# Mutating an antibody Fv against sporulation protein Cse60

The target was sporulation protein Cse60 from Bacillaceae.

Target sequence: MYEAKGFQSTDFAELIRIVNDFLGALEEGKLIDVKYNAVPLTVSMHTEYGVNPDTKYTAMIIIKK

Starting Fv, numbered sequentially along each chain: VH: EVQLVESGAEVKKPGSSVKVSCKASGYTFDDATIHWVRQAPGQGLEWMGGIFVFVDKTYYAQKFQGRVTITADESTSTAYMELSSLRSEDTAVYYCARHDISTSGPLDVWGQGTTVTVSS VL: QSALTQPASVSGSLGQSVTISCTGTSSNFGADNYLSWYQQHPGKAPNLMIYETKRQSGVSNRFSGSKSGNTASLTISGLQAEDEADYYCSSSKGAINVVFGGGTKLTVL

This is the structural model for those sequences.
Amino acid sequence: MYEAKGFQSTDFAELIRIVNDFLGALEEGKLIDVKYNAVPLTVSMHTEYGVNPDTKYTAMIIIKK
Amino acid sequence: EVQLVESGAEVKKPGSSVKVSCKASGYTFDDATIHWVRQAPGQGLEWMGGIFVFVDKTYYAQKFQGRVTITADESTSTAYMELSSLRSEDTAVYYCARHDISTSGPLDVWGQGTTVTVSS
Amino acid sequence: QSALTQPASVSGSLGQSVTISCTGTSSNFGADNYLSWYQQHPGKAPNLMIYETKRQSGVSNRFSGSKSGNTASLTISGLQAEDEADYYCSSSKGAINVVFGGGTKLTVL
């Protein structure tokens, strides 16, 4: 049986620490995959490069239950 | 509102065991680690161990290894700490505290504390 | 050995600033560690004030935390009578390995 656990942060280093904490608690052989995505929270359309938007970093960890 | 409510005060004799409960509410129970921290009279905070509820993994401070058992019951959203072979120096207030695993923050919600008195 | 060292006591006058230090080793201050500060009034449970540089909701902006090398610092500006309490630093590696400092009693003169 597979199960997914999702995490998010607007701080990339924080997300990595959260993911490592979860992976460190996981029994060997239970990890299937980690899915990563970065999502802009706001985007300016006024310039080619825009204002630096807040970004939400997400990870979905898929485990074998 | 996130809350942790602990069981009532206990008076115990040396050599016996105590089991303190910690009932959680206001959040999804398996989204957190529950920790146990004690404080002897006039002394500082001492981490005893914790349980990562989602993966059912327990961790114990070396000092308490072999005497402490930490468990959780997901159906009642309750964590437990059992300390065996009690001695007078185990007289303390025992706190449970929560770490939300979706954050990197430390212990953000604390129980009210359970006073355990060990006397002959 | 993961002990965190705090001064046993500090004092300051109303309206002034104080800084409470928390010194450890590289094992307490690594990239995977989080430093936090707790306030405890007599007879009460500890209350999380700051983790890393982030104040908890409802914590006055008079409280600030910083970290440099193997030392974390809690600074309280504009001291008020209700700031008189015990203060604990803590280092955790992930959700699981928590170490507390010995605590600092703050006296407001």

All structures and outcomes described here were predicted by computation, and none was measured in an experiment.

## The heavy chain near target Glu14 and Lys5

The first mutant, heavy p.Ser104Tyr in CDR-H3, was a poorer predicted binder than the starting design. The serine had rested against target Glu14, a helix residue, and hydrogen-bonded to it. With tyrosine the complex could not be modelled reliably, so a poor fit for the large ring was only a plausible explanation.

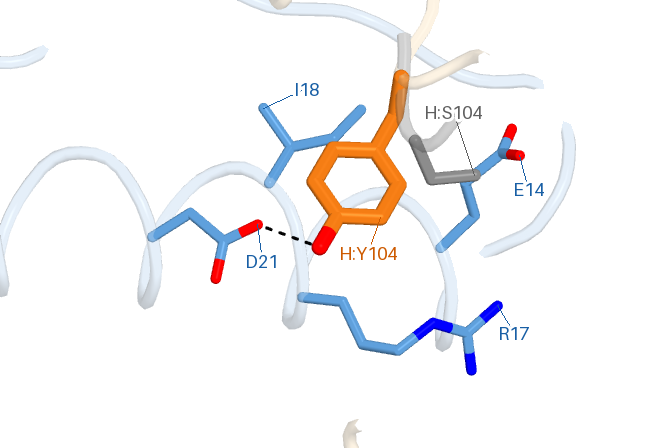
Heavy p.Ser104Tyr, with the old side chain gray, the new one orange, and target Glu14, Arg17, Ile18 and Asp21 blue. The close-ups each come from a single predicted structure, whose polar contacts are dashed; some don't hold up in repeat predictions, and the text doesn't count them.

Combining heavy p.Asp31Tyr, heavy p.Ser102Phe and light p.Ala31Tyr lowered predicted affinity relative to the start. Heavy Asp31 had formed a salt bridge with target Lys5, while heavy Ser102 had grazed target Phe7, Gln8 and Ile18, and light Ala31 had grazed target Arg17. The mutant had no dependable binding geometry, and the blame could not be divided among its new rings.

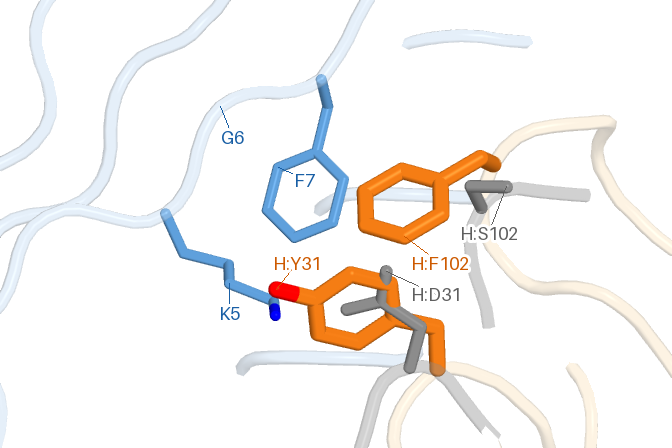
Heavy p.Ser102Phe and p.Asp31Tyr beside target Lys5, Gly6 and Phe7.

## CDR-L3 and the polar contacts

Light p.Ile96Phe in CDR-L3 left predicted affinity about the same. Neither side chain held a steady contact with the target. Elsewhere, heavy Lys57 settled against target Ala25 while heavy Val55 lost its packing with target Phe22, for no net benefit.

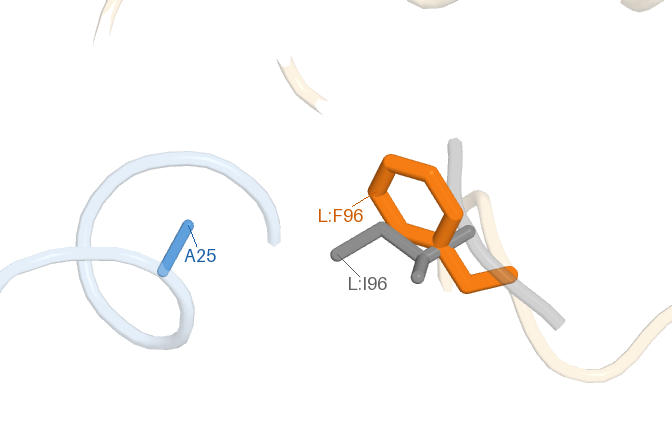
Light p.Ile96Phe with target Ala25.

Heavy p.Ser104Asn underperformed the starting design in silico. Asparagine can donate hydrogen bonds, but no trustworthy complex emerged to show whether it could replace the serine's bond to target Glu14. Polarity alone was apparently not enough here.

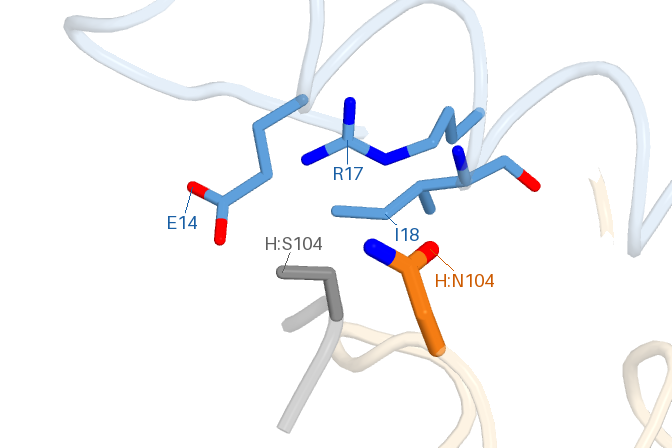
Heavy p.Ser104Asn with target Glu14, Arg17 and Ile18.

Heavy p.Asp31Gln in CDR-H1 was predicted to bind more weakly. A longer, neutral amide replaced the carboxylate that had paired with target Lys5, and the Fv could no longer be placed with confidence. Both mutants lacking this aspartate had fared poorly, suggesting that its charge mattered.

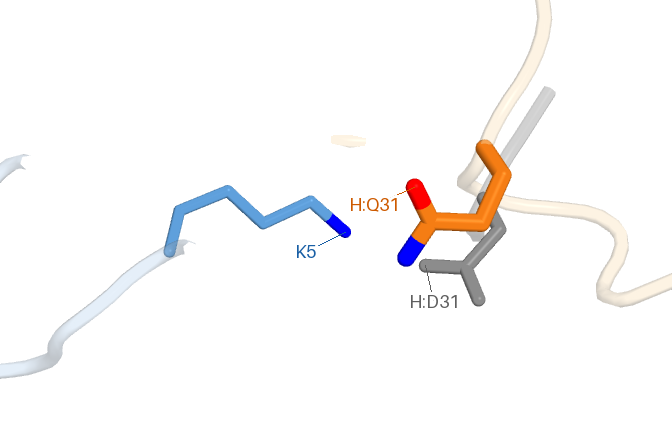
Heavy p.Asp31Gln beside target Lys5.

## The light chain along the target helix

Light p.Gly94Leu in CDR-L3 performed on a par with the start in silico. Glycine had only brushed target Asp21, whereas leucine packed against it. A hydrocarbon offers little to a carboxylate, which may explain why the added contact brought no advantage.

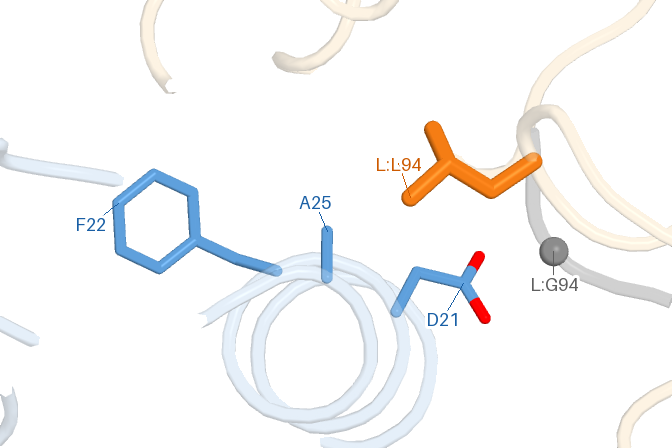
Light p.Gly94Leu with target Asp21, Phe22 and Ala25.

Light p.Tyr34Phe in CDR-L1 was expected neither to help nor to hurt. Tyrosine had leaned on target Arg17, but phenylalanine kept no lasting contact. Target Glu14 also lost its hydrogen bond and packing with heavy Ser104 and its salt bridge with light Lys54. The contacts did not explain why these losses cost so little.

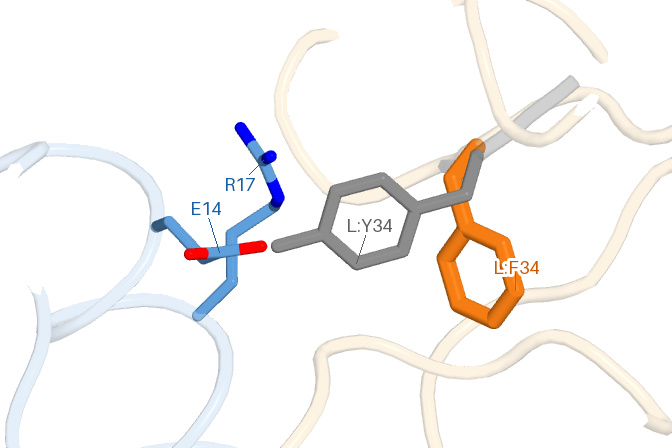
Light p.Tyr34Phe with target Glu14 and Arg17.

With light p.Gly94Asn, predicted affinity was essentially unchanged. Like glycine, asparagine only skimmed target Asp21, and heavy Ser104 lost its packing against target Glu14. The starting Fv remained the best design so far.

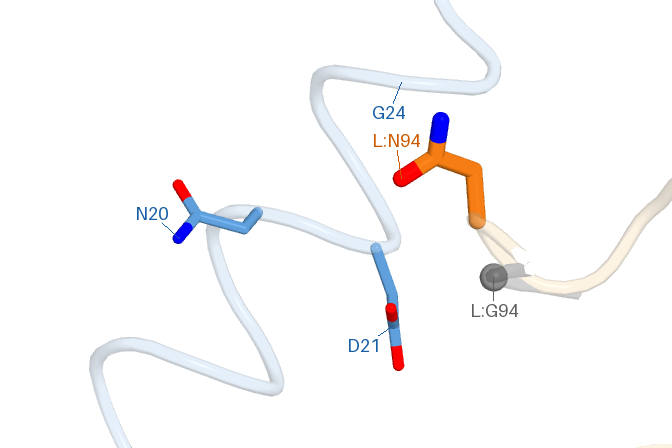
Light p.Gly94Asn, with the old binder overlaid on the new pose, near target Asn20, Asp21 and Gly24.

## CDR-H2 and CDR-H3

Heavy p.Phe54Lys in CDR-H2 gave a poorer predicted binder. The ring had lain across target Glu3 and Lys5 on a strand and target Phe22 on the helix. No reliable complex was obtained with lysine, which plausibly both sacrificed aromatic packing and brought a like charge near target Lys5.

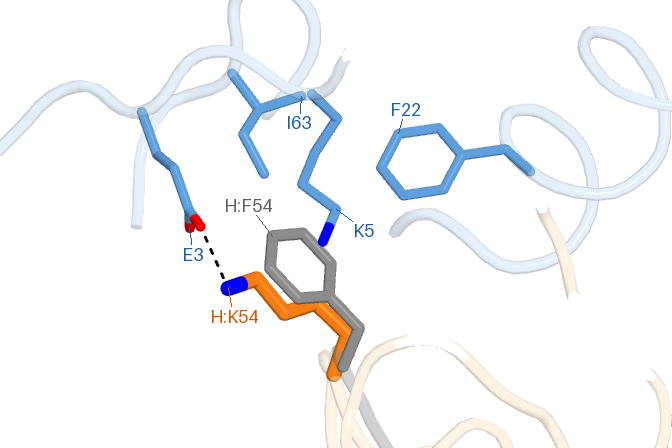
Heavy p.Phe54Lys with target Glu3, Lys5, Phe22 and Ile63.

Heavy p.Ser104Leu was predicted to bind more tightly and became the best design so far. Leucine gave up the hydrogen bond to target Glu14 but kept that packing and extended it to target Arg17 and Ile18. Its branched aliphatic side chain probably suited the isoleucine and the carbon stems of the charged residues in a way that tyrosine and asparagine had not.

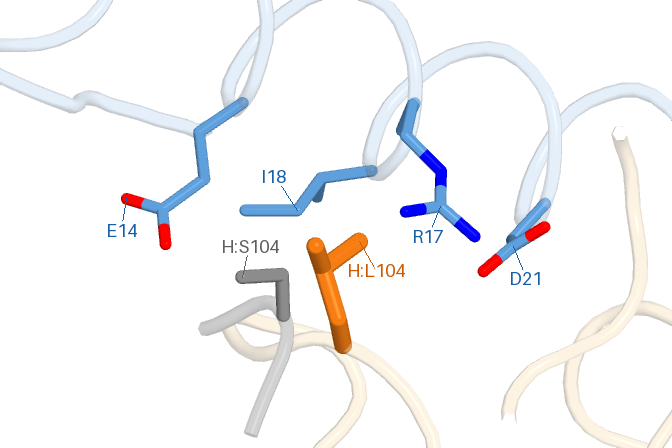
Heavy p.Ser104Leu with target Glu14, Arg17, Ile18 and Asp21.

Pairing heavy p.Leu104Ser with light p.Ala31Gly lowered predicted affinity from that new level. The restored serine made only glancing contact with target Glu14, Arg17 and Ile18, while light residue 31 grazed target Arg17 as either alanine or glycine. The preceding comparison pointed to the lost leucine packing, although the glycine's effect was not isolated.

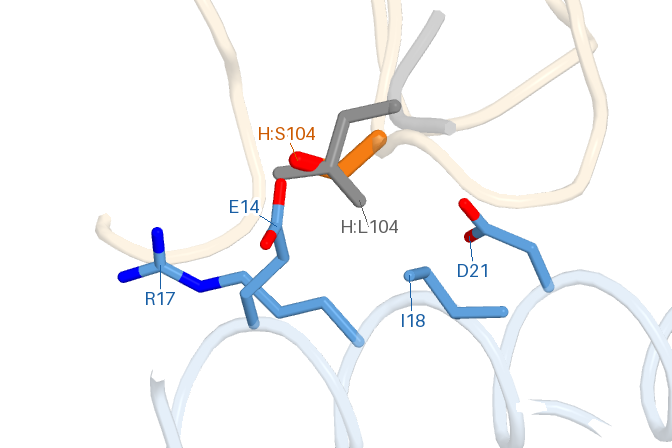
Heavy p.Leu104Ser with target Glu14, Arg17, Ile18 and Asp21.

Heavy p.Val55Leu in CDR-H2 outperformed the best design so far in silico and was kept alongside heavy Leu104. In this background valine had scarcely reached target Ala25 and Leu26, whereas leucine nestled against both and against target Phe22. The extra carbon seemed to fill out this hydrophobic patch. Heavy Tyr59 also gained a hydrogen bond to the backbone of target Ala25.

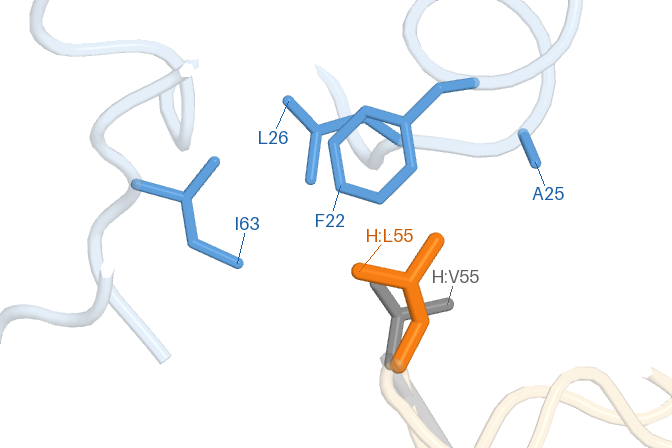
Heavy p.Val55Leu with target Phe22, Ala25, Leu26 and Ile63.

Together, heavy p.Lys57Arg and heavy p.Ser102Asn raised predicted affinity further, and both were carried forward. Lysine had hydrogen-bonded to the backbone of target Ala25. Arginine bonded to the backbones of target Ala25 and Leu26 and lay against target Glu27, a sensible arrangement for a guanidinium group where a helix ends and carbonyls tend to be exposed.

The asparagine, like the serine before it, only brushed target Phe7 and Ile18, now also skimming target Lys5 and Gly6. Heavy Tyr59 gained packing with target Ala25, while heavy Ile101 lost its packing with target Lys5. Neither mutation was tried alone, so the credit belonged to the pair.

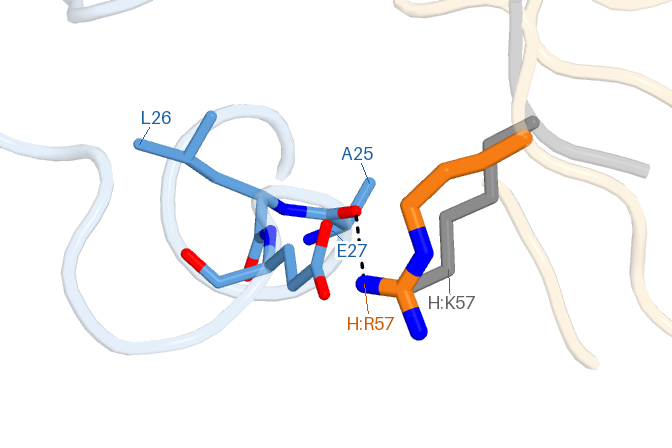
Heavy p.Lys57Arg with target Ala25, Leu26 and Glu27.

## The helix face from target Glu14 to Asp21

On its own, heavy p.Leu104Ser now left predicted affinity about level with the best design so far, which retained leucine. Serine still rested on target Arg17 but lacked the leucine's packing with target Glu14 and Ile18. The leucine's advantage thus appeared to depend on context, perhaps mattering less once other contacts had developed.

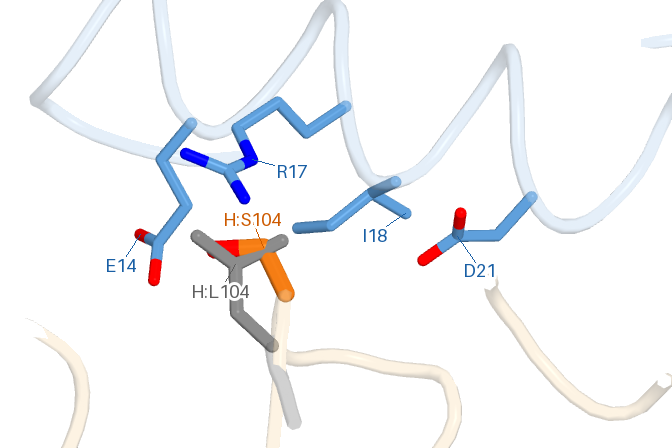
Heavy p.Leu104Ser beside target Glu14, Arg17, Ile18 and Asp21.

The mutant combining heavy p.Leu104Ser, light p.Tyr34Arg and light p.Gly94Arg was a better predicted binder, and all three mutations were kept. Where leucine had offered only packing, heavy Ser104 hydrogen-bonded to target Glu14 through backbone and side chain, and both bonded to and lay against target Arg17.

Light Tyr34 had contacted target Arg17 and Asp21, hydrogen-bonding to the latter. Arginine there formed a salt bridge with target Asp21, stayed against target Arg17 and bonded to its backbone. Light Arg94 reached target Asn20, whereas glycine had only grazed target Asp21. Light Ala95 also gained packing with target Asp21, while light Asn33 lost a backbone hydrogen bond to target Arg17. Better polar complementarity was a reasonable inference, but no single mutation could claim the gain.

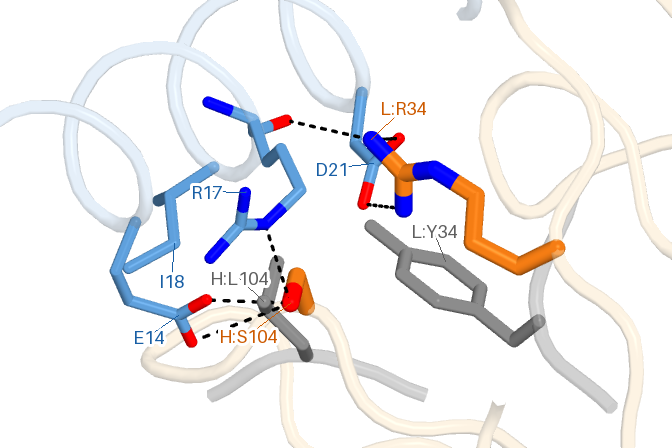
Heavy p.Leu104Ser and light p.Tyr34Arg with target Glu14, Arg17, Ile18 and Asp21.

Heavy p.Thr103Asn in CDR-H3 was expected to hurt binding and was not kept. Both side chains made only marginal contact with target Glu14, Ile18 and Asp21, so the contacts left the difference unexplained.

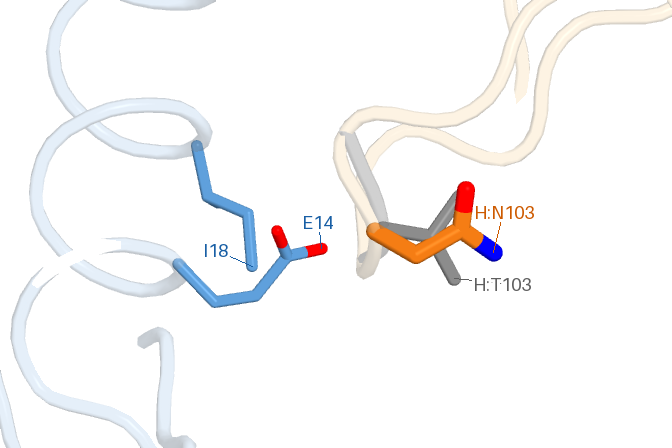
Heavy p.Thr103Asn with target Glu14 and Ile18.

## CDR-H2 between strand and helix

Heavy p.Phe54Asn underperformed the best design so far in silico and was dropped. The residue's backbone hydrogen bond to target Lys65 survived, but its packing with target Lys5 and Phe22 disappeared. Heavy Arg57 let go of target Leu26 and Glu27, heavy Tyr59 lost its bond to the backbone of target Ala25, and light Arg34 came close to the like charge of target Arg17. Taken with the earlier lysine mutant, this suggested that the ring helped seat the wider interface.

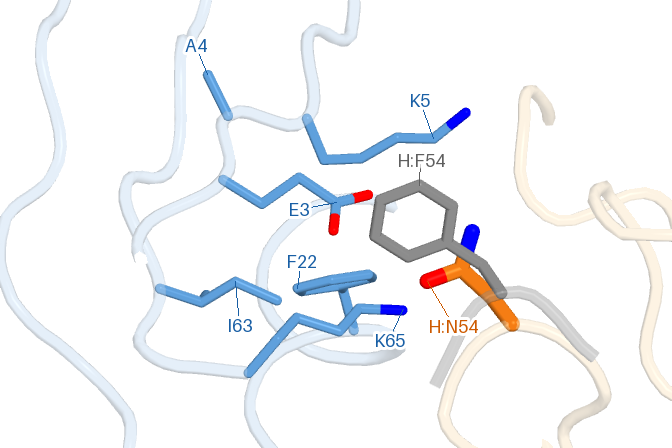
Heavy p.Phe54Asn with target Glu3, Ala4, Lys5, Phe22, Ile63 and Lys65.

## The whole interface

The best design overall carried heavy p.Val55Leu, p.Lys57Arg and p.Ser102Asn with light p.Tyr34Arg and p.Gly94Arg, heavy residue 104 having returned to serine. It was a far better predicted binder than the start, with a confidently modelled interface.

Its sequence: VH: EVQLVESGAEVKKPGSSVKVSCKASGYTFDDATIHWVRQAPGQGLEWMGGIFVFLDRTYYAQKFQGRVTITADESTSTAYMELSSLRSEDTAVYYCARHDINTSGPLDVWGQGTTVTVSS VL: QSALTQPASVSGSLGQSVTISCTGTSSNFGADNRLSWYQQHPGKAPNLMIYETKRQSGVSNRFSGSKSGNTASLTISGLQAEDEADYYCSSSKRAINVVFGGGTKLTVL

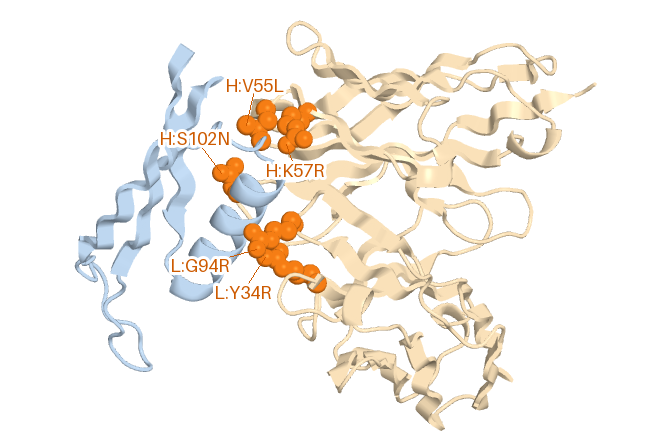
The whole final complex, with the target pale blue, the binder pale orange and side chains that differ from the start as orange spheres.

Against Cse60, the predictions favored hydrophobic packing around target Phe22, Ala25 and Leu26, supplied by heavy Phe52, Phe54 and Leu55, with heavy Ile101 against target Phe7. Around this patch they favored an acid at heavy 31 for target Lys5, and hydrogen-bond donors, heavy Arg57 and Tyr59, for the backbone at the helix end. Along the helix's charged face, the preferred combination was heavy Ser104 at target Glu14 and Arg17, light Arg34 at target Asp21 and light Arg94 at target Asn20. Leucine also served at heavy 104, and each new arginine was supported only as part of a combination.

The predictions argued against polar replacements for heavy Phe54, loss of the charge at heavy 31, tyrosine or asparagine at heavy 104, and asparagine at heavy 103. Extra hydrophobic bulk at light 94 or 96 offered no predicted benefit.